# Mutations at the interface of a nanobody and an AhpD-family protein

The starting design is a nanobody (VHH) that sits on a largely helical surface of its target, an alkylhydroperoxidase-like protein of the AhpD family from Acidobacteriota.

Target sequence: MTAPSNNDMPQPRVTEALRFDYLTAFPEGYAKLAAWGHVINNSGVEQSLLELISMRSSTLNGCAMCLDKHSKQAIKAGETTERLFAIAAWRDSPYFTARERAALQWTDAITNIQTGHAPLAAWHEMLIHFTEAEAVQVTHAIANMNSWNRLAIAFRHRVGEK

Starting nanobody: QVQLVESGGGLVQAGGSLRLSCTASGRVTSLFAMAWFRQAPGKEREFLATVRFDVDYIYYMDSVKGRFTISRDKGKNTVYLQMDSLKPEDTAVYYCTAVPSKDSYEEYWGQGTQVTVSS

All structures and binding effects described here are computed, not measured. Residues are numbered sequentially along each chain, without an antibody numbering scheme.

The nanobody's CDR2 lays Val55, Tyr57 and Tyr59 along the target from Thr24 to Ala35. Beside them, its Phe32 (CDR1), Arg52 (CDR2) and Tyr105 (CDR3) gather around target Leu23. In CDR3, Lys102 and Glu106 form salt bridges with target Asp21 and Lys76, respectively. The framework also takes part, with Phe37 and Phe47 against target His38 and Glu44 against target Asn42.

Each mutant is made from, and compared with, the best design so far, called the template.

## Y57E

With Y57E, the modelled interaction gets much weaker, and the starting design remains the template. Tyr57 in CDR2 rests on the target's helical residues Pro27, Glu28 and Ala31, whereas the mutant has no reliable placement on the target. Glutamate probably cannot reproduce the fit of tyrosine, and its negative charge near target Glu28 may add to the cost.

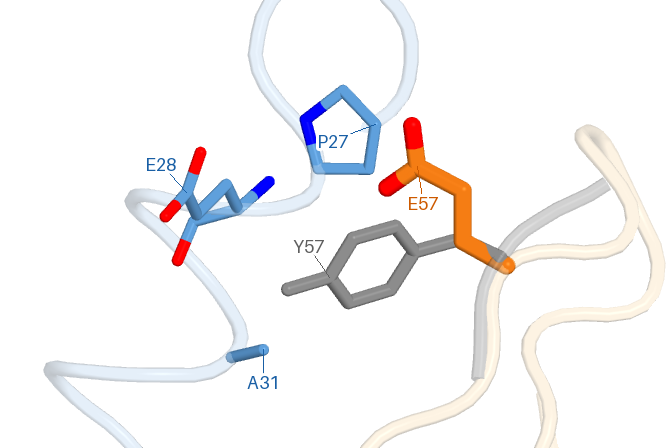
Y57E beside target Pro27, Glu28 and Ala31, with the old side chain in gray, the new one in orange and target residues in blue. Dashes in these pictures mark polar contacts in a single prediction; the text goes by what most predictions agree on, which may be fewer bonds.

## F32R + Y57M + Y105F + E106S

The mutant F32R + Y57M + Y105F + E106S is expected to be a far weaker binder and is set aside. In the template, Phe32 touches target Leu23 and Tyr30, Tyr57 covers the helix near target Pro27, Tyr105 hydrogen-bonds to target Tyr22 and His157, and Glu106 pairs with target Lys76. The mutant's pose is too uncertain to show what replaces these contacts, and the loss cannot be assigned to any one mutation.

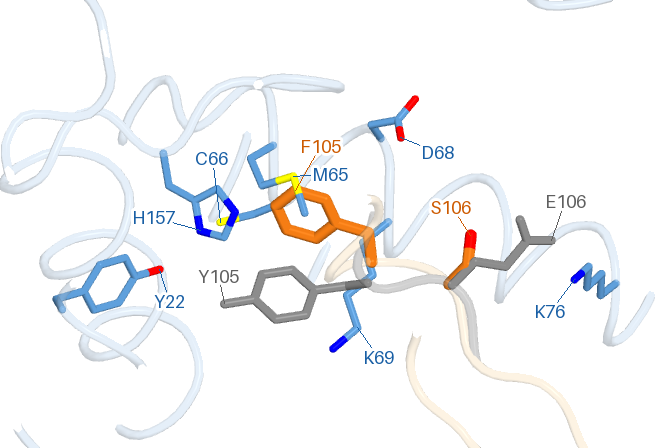
Y105F and E106S with target residues including Tyr22, Met65, Lys69, Lys76 and His157.

## F32Y + D54N + Y57M + K102H

Combining F32Y + D54N + Y57M + K102H greatly weakens the modelled interaction, so the template is unchanged. Besides altering two aromatic contacts, the set replaces nanobody Asp54, which hydrogen-bonds to target Thr24, and Lys102, the partner of target Asp21. A mostly neutral histidine would be a poor substitute in that salt bridge, but with four mutations and no dependable pose, the cause stays open.

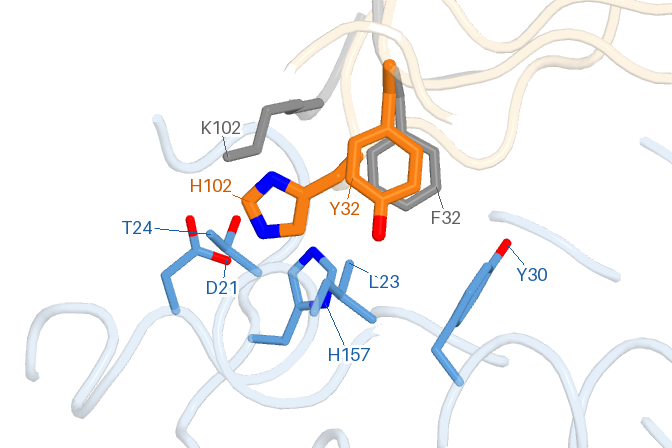
K102H and F32Y near target Asp21, Leu23, Thr24, Tyr30 and His157.

## R52D

R52D gives a much weaker predicted binder and is not kept. The nanobody's Arg52 donates a hydrogen bond to the backbone of target Leu23 and leans on Tyr30. Aspartate is short and lacks a side-chain donor, which may be why the mutant finds no well-defined position.

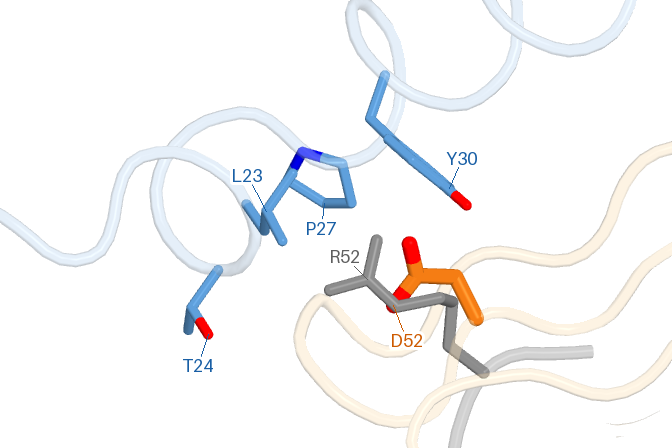
R52D facing target Leu23, Thr24, Pro27 and Tyr30.

## F32V

The modelled interaction is far weaker with F32V, and the template retains Phe32. This CDR1 ring lies against target Leu23 and Tyr30, while the contacts of valine cannot be established. Valine is hydrophobic but small and branched, suggesting that the site depends on shape as well as nonpolar character.

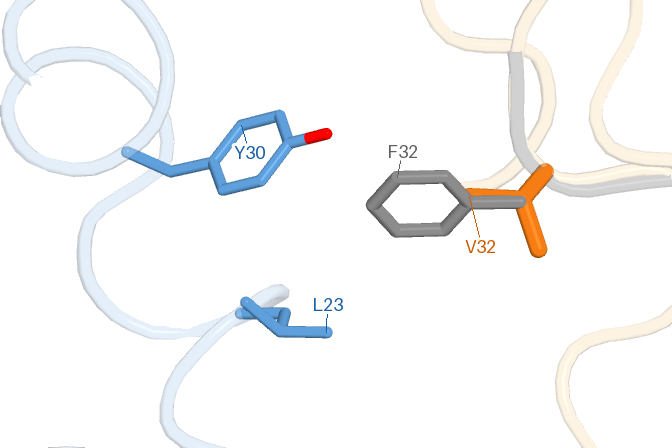
F32V next to target Leu23 and Tyr30.

## F32W

F32W is expected to make a much weaker binder and is dropped. Tryptophan offers target Leu23 and Tyr30 a larger aromatic surface than phenylalanine does, yet no convincing complex emerges. Since a smaller and a larger side chain both fare badly, the space appears closely matched to phenylalanine.

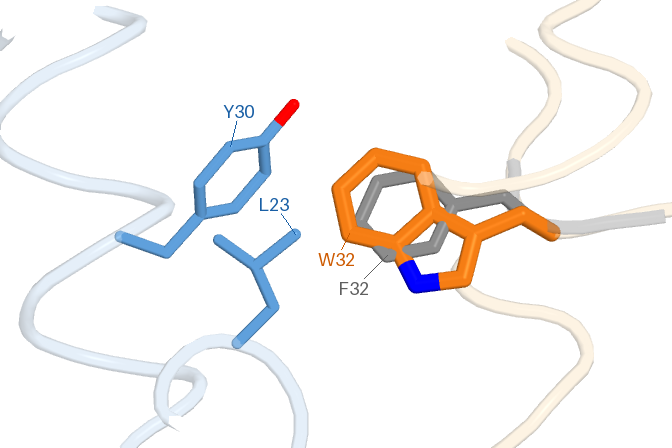
F32W next to target Leu23 and Tyr30.

## Y105F

With Y105F alone, the modelled interaction gets stronger, and this mutant becomes the template. Removing the hydroxyl from the CDR3 ring ends its hydrogen bonds to target Tyr22 and His157. The ring still rests against target Leu23, Met65 and His157, although its contact with Lys69 lapses.

A buried hydroxyl must give up its bonds to water, so one interpretation is that the hydrogen bonds do not repay that cost in this partly nonpolar site. The result also shows that the earlier combination containing Y105F conceals a mutation that is favorable by itself.

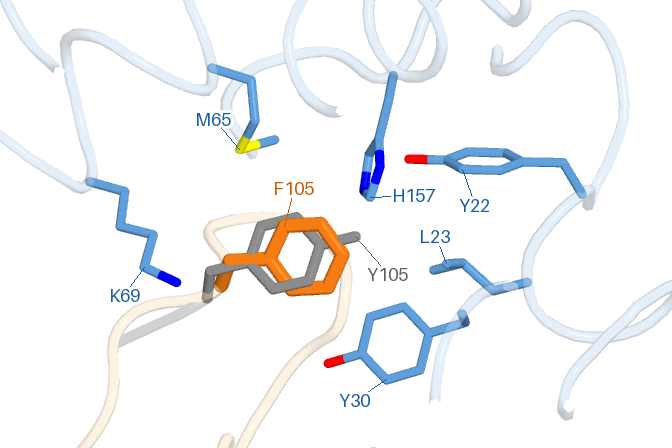
Y105F among target Tyr22, Leu23, Tyr30, Met65, Lys69 and His157.

## D56G

D56G leaves the modelled interaction essentially unchanged and is not carried forward. Neither aspartate nor glycine at this CDR2 position makes a lasting contact with the target. Elsewhere, nanobody Phe47 gains contact with target Ala35, and Arg52 with target Tyr30, without evident benefit.

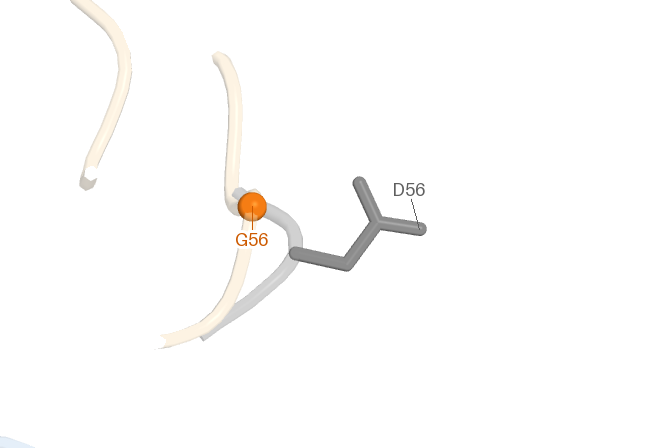
D56G, with no target residue near enough to be drawn.

## Y57D

A far weaker binder is predicted for Y57D, so the template stands. The mutation removes the ring that covers target Pro27, Glu28 and Ala31, and the pose becomes uncertain. As with glutamate, the likely problem is the loss of tyrosine's fit, perhaps compounded by repulsion from target Glu28.

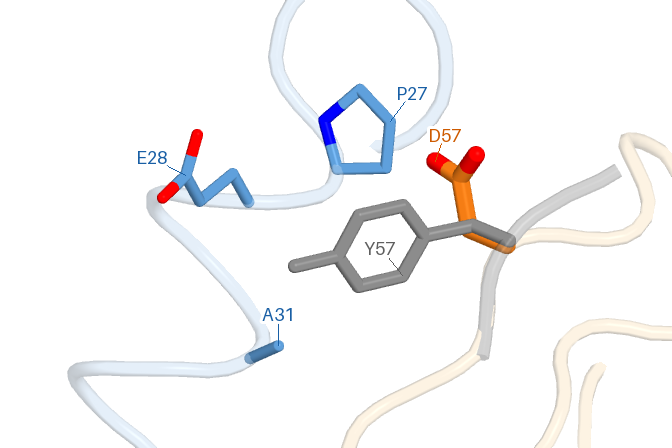
Y57D beside target Pro27, Glu28 and Ala31.

## Y57F

Y57F makes the modelled interaction much weaker and is discarded. Phenylalanine preserves the ring that meets target Pro27, Glu28 and Ala31, but the mutant cannot be placed reliably. The hydroxyl therefore seems to matter here, unlike at nanobody position 105. The contacts do not explain why, since Tyr57 shows no hydrogen bond to the target.

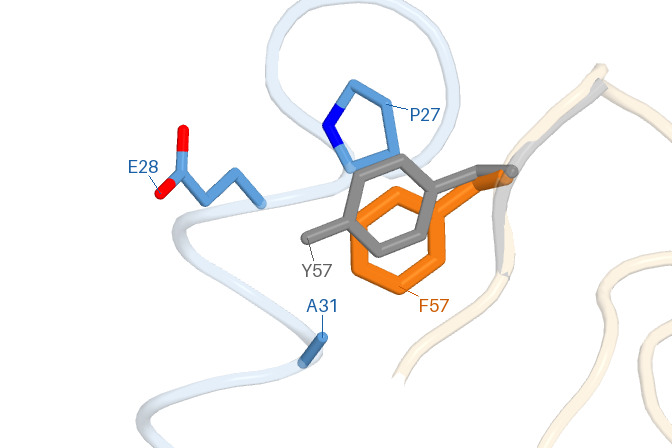
Y57F beside target Pro27, Glu28 and Ala31.

## Y59S

The Y59S mutant is expected to bind far more weakly, and Tyr59 stays in the template. This CDR2 tyrosine spans target Ala31, Lys32 and Ala35, where the small alanines leave room for a ring to lie close to the helix. Serine is probably too short to cover that surface, although its own contacts are unresolved.

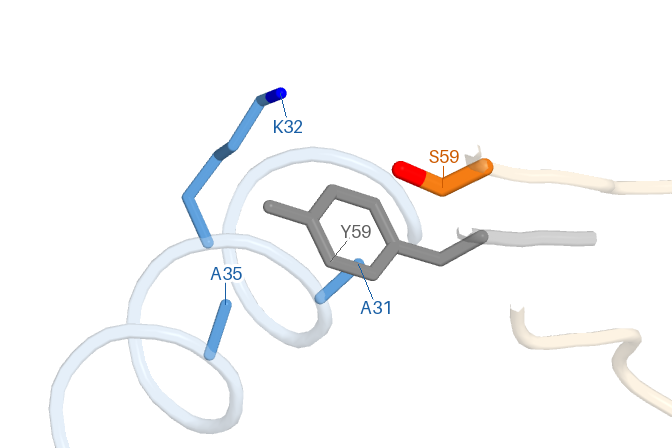
Y59S alongside target Ala31, Lys32 and Ala35.

## R52S

R52S sharply weakens the modelled interaction and is not adopted. The template's Arg52 touches target Leu23 and hydrogen-bonds to its backbone, while the mutant has no trustworthy pose. Neutral serine fares badly just as aspartate does, which points to the loss of arginine's reach and hydrogen bonding rather than simply to an added negative charge.

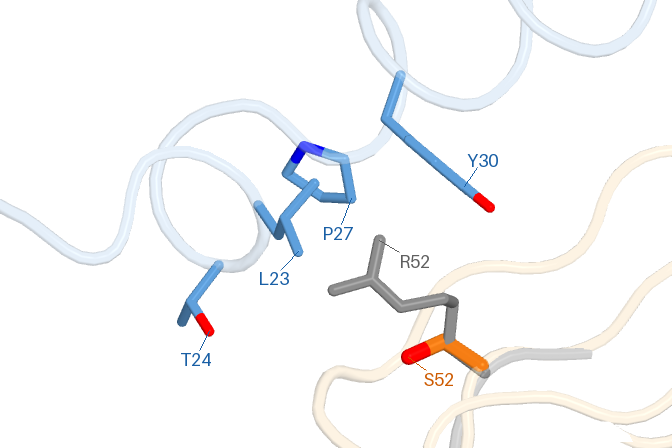
R52S facing target Leu23, Thr24, Pro27 and Tyr30.

## V28I + P100L + S104N + E106R

Together, V28I + P100L + S104N + E106R yield a stronger predicted binder, and all four join Y105F in the template. Nanobody positions 28 and 100 have no persistent target contact before or after. Ser104 only grazes target Met65, Asp68 and Lys69, whereas the longer Asn104 hydrogen-bonds to target Asp68 and the backbone of Gly160.

Other changes look less favorable. Glu106, which in the preceding template merely brushes target Lys72, becomes an arginine close to the similarly charged target Lys76. Nanobody Lys102 also loses its salt bridge to target Asp21, its contact with Leu23 and a backbone hydrogen bond with His157. The new bonds of Asn104 may outweigh these costs, but no mutant isolates their contribution.

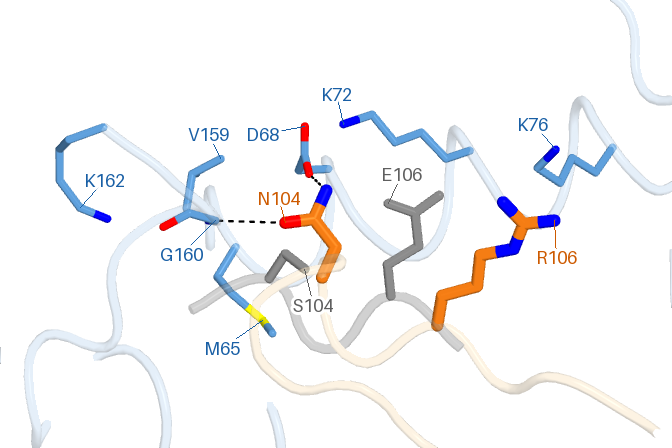
S104N and E106R with target residues including Asp68, Lys72, Lys76 and Gly160.

## F32Y + D54E + Y57I + Y59W

The modelled interaction gets far weaker with F32Y + D54E + Y57I + Y59W, and none of these mutations is kept. The template's Asp54 has only marginal contact with target Thr24, but its three aromatic residues cover the target from Leu23 to Ala35. The mutant lacks a credible pose. Reshaping those aromatic contacts is a plausible cause, given the single mutants at these positions, though the effects cannot be separated.

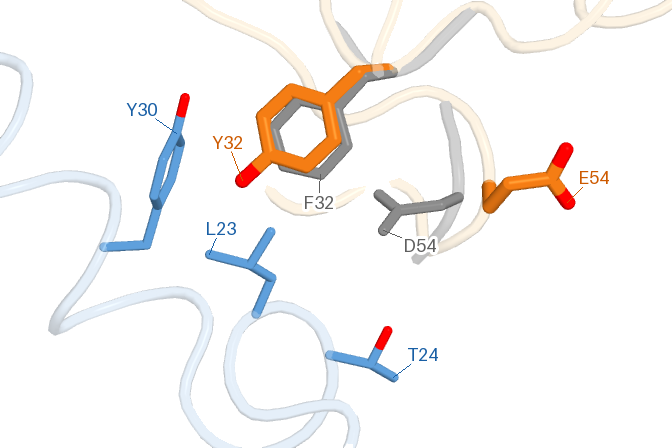
F32Y and D54E near target Leu23, Thr24 and Tyr30.

## F32W + R52N + Y57F + N104Q

F32W + R52N + Y57F + N104Q is expected to be a much weaker binder, leaving the template as it is. The set replaces Arg52 and Asn104, which hydrogen-bond to the target at Leu23 and at Asp68 and Gly160, respectively, and the new contacts cannot be determined. F32W and Y57F are each very damaging alone in earlier templates, so the result says little about glutamine at position 104.

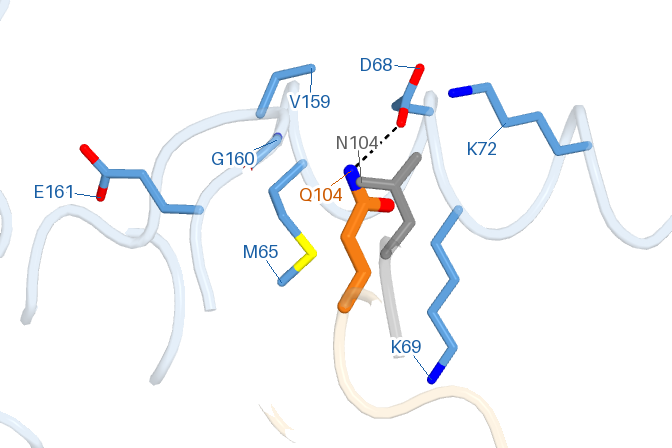
N104Q with target residues including Met65, Asp68, Lys69 and Gly160.

## V55I

V55I strengthens the modelled interaction and is carried forward. Like valine, isoleucine at this CDR2 position sits against target Thr24 and Pro27, and its extra carbon may fill the space more closely. The neighboring nanobody residue Asp54 also gains a salt bridge with target Lys162, so part of the benefit may be indirect.

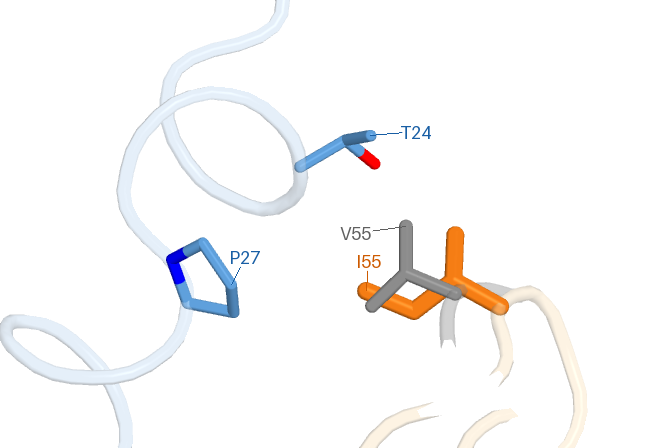
V55I against target Thr24 and Pro27.

## V28I + V55I + P100L + S104N + Y105F + E106R

The best design overall carries these six mutations. It is expected to be a much stronger binder than the starting nanobody, and its interface is predicted with confidence.

Final nanobody: QVQLVESGGGLVQAGGSLRLSCTASGRITSLFAMAWFRQAPGKEREFLATVRFDIDYIYYMDSVKGRFTISRDKGKNTVYLQMDSLKPEDTAVYYCTAVLSKDNFREYWGQGTQVTVSS

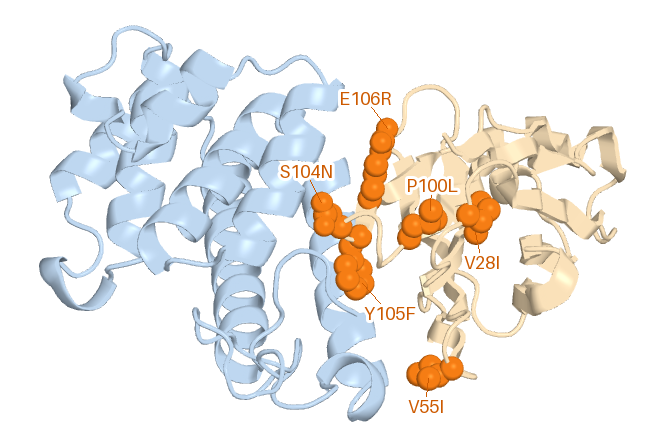
The whole final complex, with the target in pale blue, the nanobody in pale orange and side chains that differ from the start as orange spheres.

## What the target asks of a binder

The predictions favor a closely fitted core: Phe32 against target Leu23 and Tyr30, Arg52 reaching the backbone of target Leu23, and Tyr57 and Tyr59 along the target helix from Pro27 to Ala35. Every single mutation tried at these four positions greatly weakens modelled binding. Changes to avoid include resizing Phe32, shortening Arg52 or Tyr59, and replacing Tyr57 with an acid or even phenylalanine. The framework contacts with target His38 and Asn42 persist, but their importance is untested.

Around that core, the predictions favor nonpolar packing, with phenylalanine at position 105 against target Leu23, Met65 and His157, and isoleucine at position 55 against target Thr24 and Pro27. Polar contacts complete the final model: Asn104 bonds to target Asp68, while Asp54 and Ser101 engage target Lys162. Asn104 and Arg106 are supported only as part of a group of mutations, so the positive charge near target Lys76 should not be read as a preference.